Editing a nanobody against a Moraxella surface-adhesin E family protein

The target was a surface-adhesin E family protein from Moraxella, possibly a single domain of it: MNKESSTMPLMRSLILCASLLFAQHALAEDWAYFSNSTDNTNFYYDLDSLELDELGDYALHVAAIYDEWQYLDDGVTSYNSSIEHWKLDCSNNMVRVDDEFYWSDDEIVGENLGEGDWEVINEETIADDLRQELCGI

The starting nanobody, numbered sequentially along its chain: EVQLVESGGGLVQAGGSLGLSCSASGLTISSYIMGWYRQAPGKQREFVARITLLGKTDYADTVKGRFTISRDNAKNTVYLQMNSLKPEDTAVYYCSSLSVLGVEYWGQGTLVTVSS

Backbone model:
Amino acid sequence: MNKESSTMPLMRSLILCASLLFAQHALAEDWAYFSNSTDNTNFYYDLDSLELDELGDYALHVAAIYDEWQYLDDGVTSYNSSIEHWKLDCSNNMVRVDDEFYWSDDEIVGENLGEGDWEVINEETIADDLRQELCGI
Amino acid sequence: EVQLVESGGGLVQAGGSLGLSCSASGLTISSYIMGWYRQAPGKQREFVARITLLGKTDYADTVKGRFTISRDNAKNTVYLQMNSLKPEDTAVYYCSSLSVLGVEYWGQGTLVTVSS
């Protein structure tokens, strides 16, 4: 996913709690904005789900809020938000996306479950912004 | 308060059938991955079956073809139909729910005993 980087470091602590989509999907959770894309999609991670394992890898949930309707591979089912389970390997600069869920407002319309593949984090990507936020670089 | 309550357990002869139910309150099952696990005495809890938010099902190899998970969203209830039961299926069966954010809830379990 290509993106226009958000370079506002102080936004790390800014929680956008006003979205009804967040309230409908995640009760009493803190979401932290960390990035956006050139199509005006905003990305958040779930502070309450953030875990650090013994190897120093993070596991967390990432939400995307789309300004424009998106379509699943069938070309007819639309969605405007997603929640994904991410793994982040700070030591090897790798990211893995596991379970994915897609929403049309408050209705689940898509899912892709299972363990994904590890991929290198390239500069100026959404994953790179998350790496800078969580891995301290 | 979230509660998952299993029912339908009991004693059944090998080769027989038994249906389990899991009634949920405090959550809407259509928004959760619902599942069945079992634990035999002295063994670790093991996966049996799951049904996803969109109705996709998955089964442990040891029960595939014999067990069927289903749900009734209107009744907020998940089912496990168990056919061709074997003594090895003897266990406490637990209903589970898993949110999209990884939050799990568990029932208290219902005992199934399969006699030879």

All structures and binding outcomes here were computed, and none was measured.

The first trial, L53Y with L101I, came out far behind the starting design in the prediction. The binder's L53, in CDR2, had packed against target F101 and I108, while L101, in CDR3, had nestled among target A26, E29, W31, H61 and I83. The variant had no reliable pose, so either the added ring or the shifted branch could have spoiled the fit.

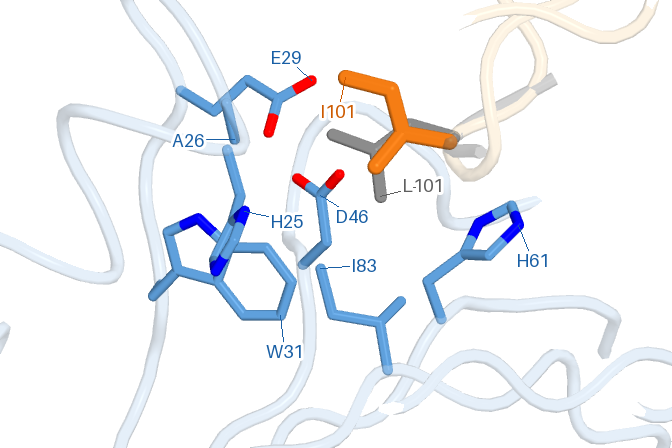
L101I laid onto the earlier pose near target W31, H61 and I83, with the old side chain gray, the new one orange and target residues blue. Throughout, dashed lines are the polar contacts of just the one model drawn; the text counts only contacts that most of the models share.

L53I with L101R also ranked far worse, and the starting design remained the parent. The model could not place this variant with confidence. Arginine may have been too long and polar for a site lined by target W31 and I83.

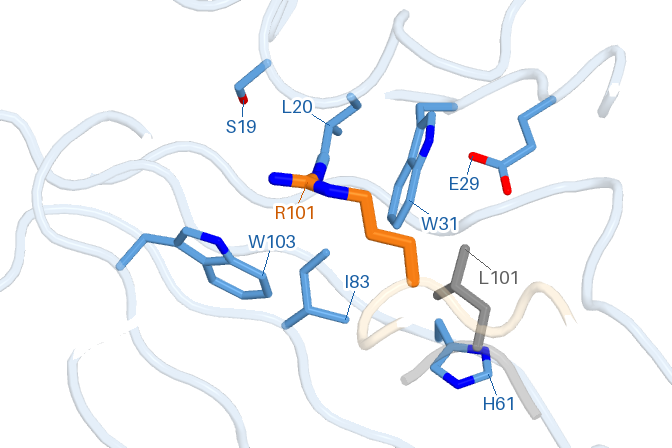
L101R with target E29, W31, H61 and I83.

L53I with L98T was favored by the calculation and became the parent. I53 kept the leucine's packing on target F101 and I108 and its backbone hydrogen bond to E111. Binder position 98 made no lasting contact before or after, and V100 lost a backbone hydrogen bond to target H61, so the contacts did not explain the gain. Isoleucine was evidently tolerated, which pointed to L101R as the previous trial's problem.

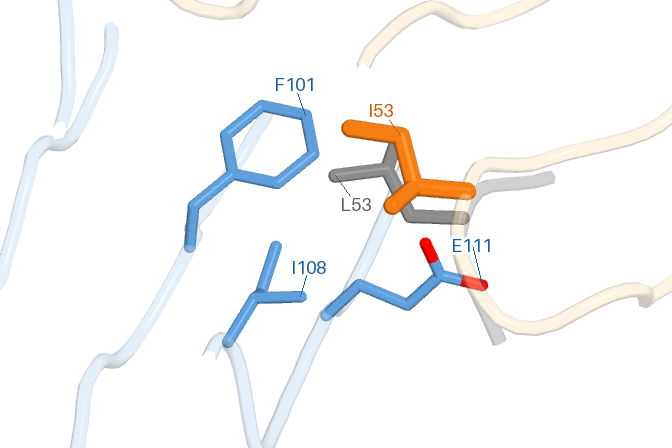
L53I with target F101, I108 and E111.

V100S with G102H was far less likely to bind, by the model, and was dropped. The binder's V100 had rested against the rings of target F101 and W103, while G102 only grazed H61. No dependable pose emerged. A small polar serine would plausibly cover those rings poorly, though the histidine may have contributed.

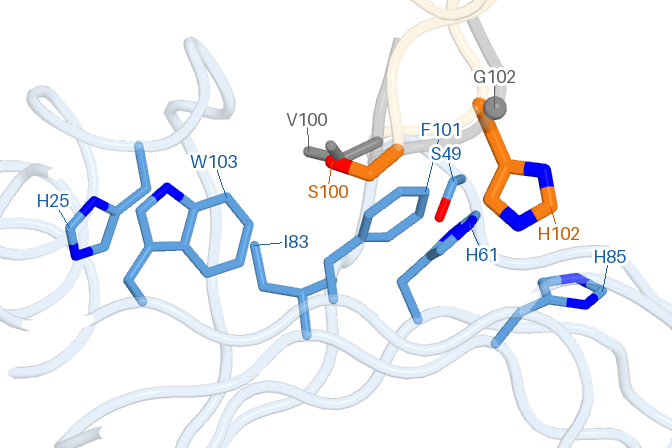
V100S and G102H laid onto the earlier pose near target H61, F101 and W103.

G55F with L101N fell far behind the parent in the prediction and left no trustworthy pose. The binder's G55 had made no steady contact, whereas L101 had packed on target A26, A28, W31, H61 and I83, with a backbone hydrogen bond to H61. Asparagine probably suited this largely nonpolar site badly, but replacing glycine could also have strained CDR2.

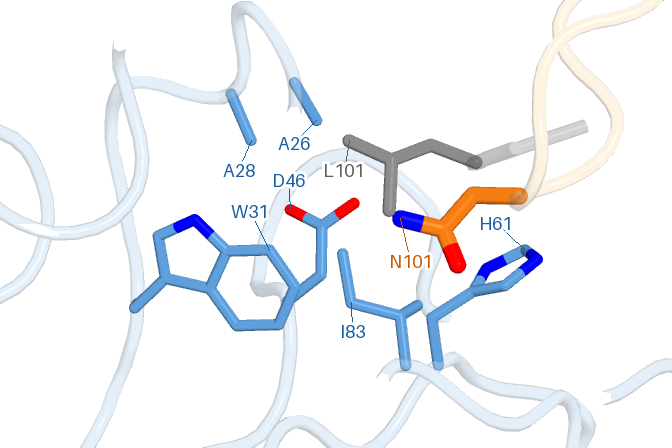
L101N laid onto the earlier pose near target W31, H61 and I83.

S99D with G102R ranked better, and both edits were carried forward. Where glycine had merely brushed target H61, R102 packed on H61 and H85, hydrogen-bonded to H85 and formed a salt bridge with the target's D99. The binder's own new D99 lightly touched target H25, which the serine had not. Arginine's reach and positive charge offered the likelier explanation, although neither edit was tested alone.

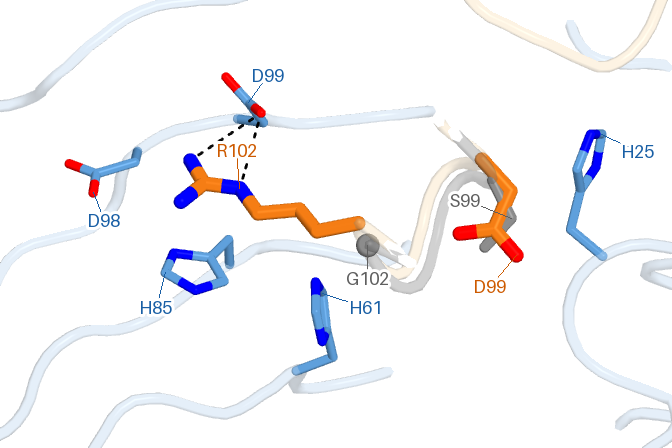
G102R and S99D with target H25, H61, H85, D98 and D99.

Y32S with K56R came out ahead in the prediction and became the next parent. The binder's K56 had scarcely reached target E111, but R56 formed a salt bridge with it. In CDR1, serine gave up the tyrosine's faint contact with target H25. Binder I33 also stopped packing on target F101, and T52 on E111. The new charge pair may have outweighed these losses, though the smaller residue at 32 could also have helped.

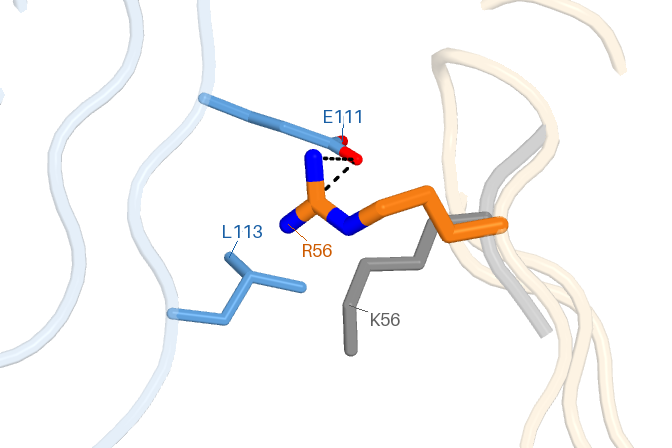
K56R with target E111 and L113.

The calculation strongly disfavored I33M with V100H, so the parent stayed. The binder's I33 had packed on target L113, and V100 on F101 and W103, but the variant's placement was uncertain. Like serine earlier, histidine brought polarity to that aromatic patch, suggesting a preference for a nonpolar residue at 100. The methionine's share was unknown.

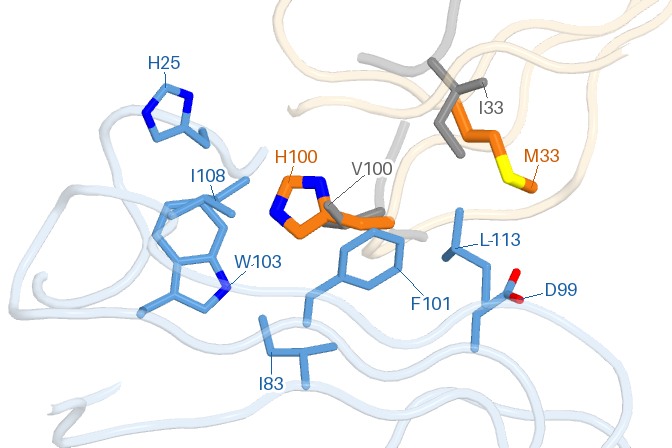
V100H and I33M with target F101, W103 and L113.

L101Y with V103I ranked worse and was not kept. Y101 still packed on target A26, W31, H61 and I83 but lost the leucine's contacts with H25 and E29. I103 gave up a slight touch on H25, binder R102 stopped packing on H61, and L54 gained contact with target I108. The site seemed to admit a ring at some cost to the surrounding fit.

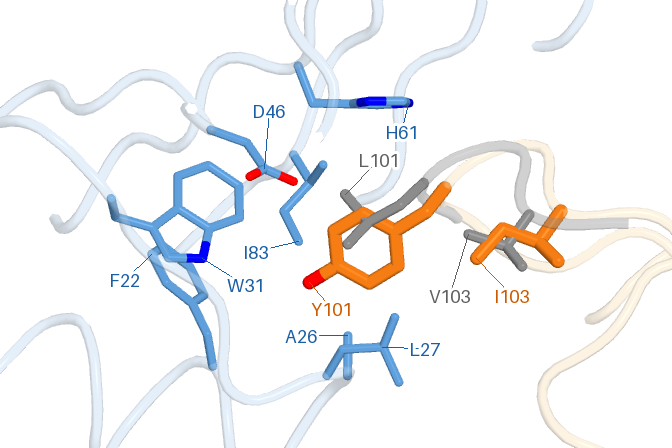
L101Y and V103I with target A26, W31, H61 and I83.

L101Y with R102M was much less likely to bind than the parent, by the model. Y101 packed on target H25, W31, H61 and I83 and made a backbone hydrogen bond to H61. In the parent, R102 lay against target H61 and H85 and formed salt bridges with D98 and D99. Methionine instead packed on target D99 and F101, with no charge to offer. That loss probably explained why this tyrosine variant fell further than the previous one.

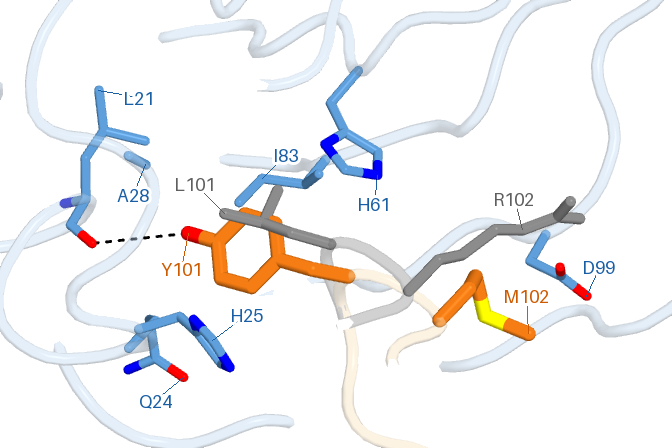
L101Y and R102M with target H25, H61, I83 and D99.

I53M with V103G ranked far worse, and its pose was unresolved. The binder's I53 had sat against target F101 and I108, while V103 only skimmed H25. Flexible methionine may have fitted less snugly than a branched side chain, or glycine may have loosened CDR3.

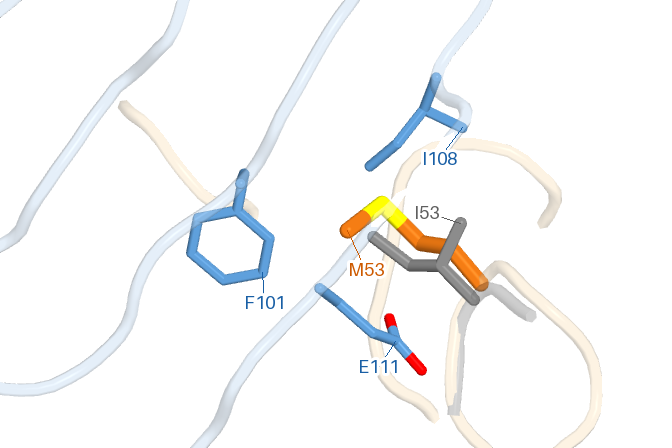
I53M with target F101, I108 and E111.

L101G with V103T landed far behind in the prediction, again without a credible pose. Glycine removed the whole side chain that had reached from target H25 and A26 across to W31 and I83. That seemed a likelier cause than changing the binder's peripheral V103.

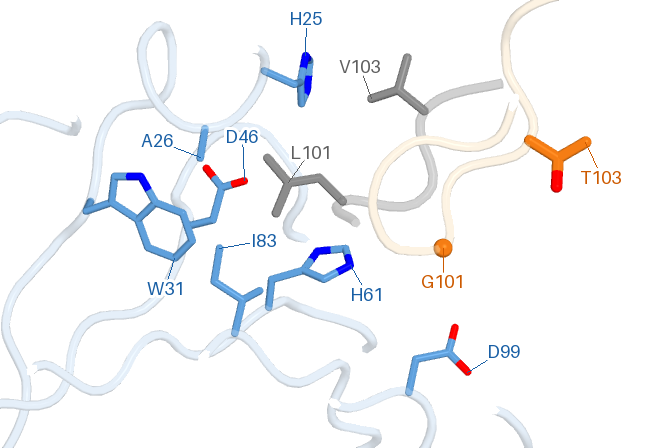
L101G and V103T laid onto the earlier pose near target H25, W31, H61 and I83.

L27D with L54V was heavily disfavored by the calculation. Binder V54 still packed on target G110 and E111 but lacked the leucine's backbone hydrogen bond to E111, even as T52 regained packing there. D27, in CDR1, just reached target H25, where leucine had made no steady contact. The missing bond may have mattered, as might placing a charge at a position that often helps organize CDR1.

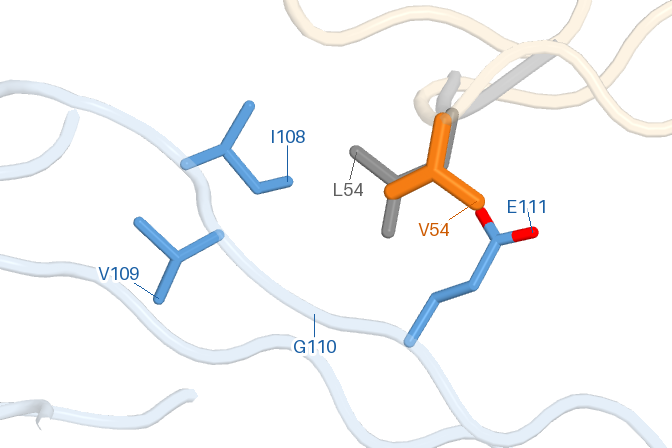
L54V with target G110 and E111.

S31Y with R102G ranked far worse and could not be placed reliably. The binder's S31 had no regular partner on the target, whereas removing R102 took away the side chain paired with target D98 and D99. Earlier designs had managed with glycine there, so either the parent had come to depend on arginine or the tyrosine added harm.

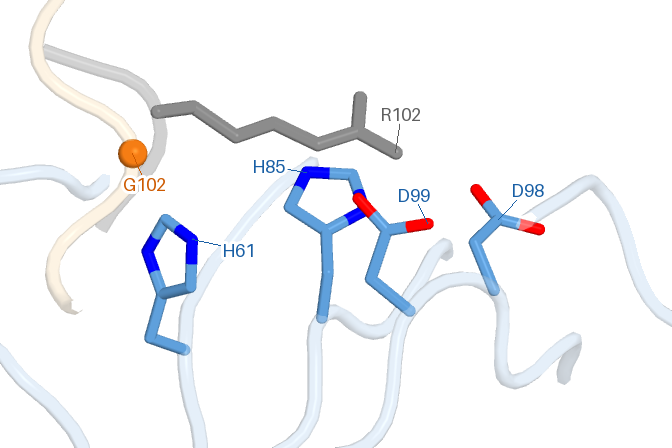
R102G laid onto the earlier pose near target H61, H85, D98 and D99.

L27M with L54F came out behind the parent in the prediction. Binder F54 kept the backbone hydrogen bond to target E111 and extended its packing from G110 and E111 to I108 and V109. M27, like the leucine, made no steady contact. The contacts did not account for the decline.

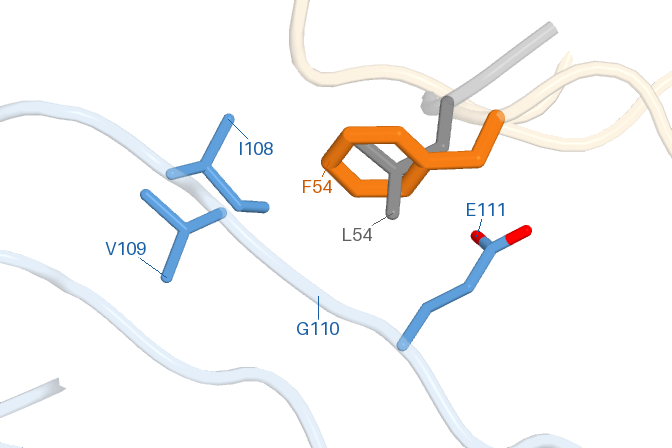
L54F with target I108, V109, G110 and E111.

I53G with R102G was far less likely to bind, by the model, and yielded no convincing pose. It stripped away both the binder's side chain against target F101 and I108 and the arginine facing D98 and D99. Either loss could have been responsible.

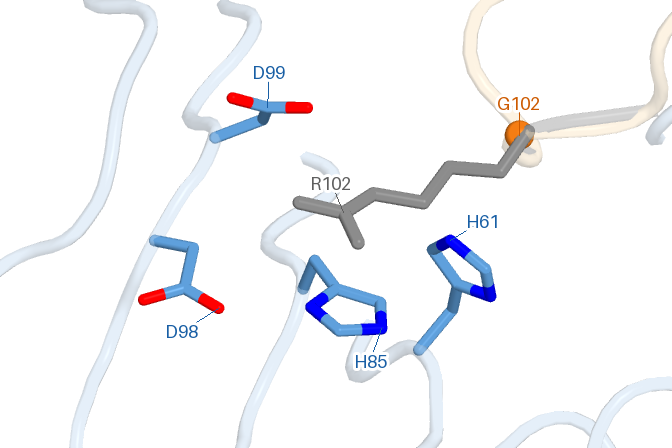
R102G laid onto the earlier pose beside target H61, H85, D98 and D99.

The best design was the parent made in the seventh trial, carrying Y32S, L53I, K56R, L98T, S99D and G102R. It ranked far better than the start, with a moderately confident predicted interface.

Its sequence: EVQLVESGGGLVQAGGSLGLSCSASGLTISSSIMGWYRQAPGKQREFVARITILGRTDYADTVKGRFTISRDNAKNTVYLQMNSLKPEDTAVYYCSSTDVLRVEYWGQGTLVTVSS

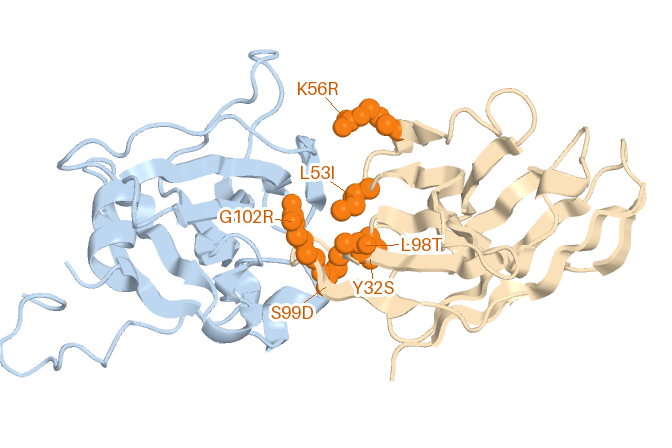
The final complex, with the target pale blue, the binder pale orange and side chains that differ from the start as orange spheres.

For this target, the predictions favor nonpolar packing flanked by positive charge. In CDR3, that means leucine at binder position 101 against target W31, H61 and I83, a compact nonpolar valine at 100 against F101 and W103, and arginine at 102 reaching D98 and D99. In CDR2, they favor a branched aliphatic residue at 53 against target F101 and I108, leucine at 54, and arginine at 56. Target E111 anchors that loop, pairing with R56 and hydrogen-bonding to T52 and the backbones of 53 and 54, while binder I33 and T52 cover target L113.

The predictions argue against polar residues at binder position 100, replacing L101, removing the charge at 102, and adding rings at 53 or 54. Because every trial paired its edits, these preferences are inferences about each position.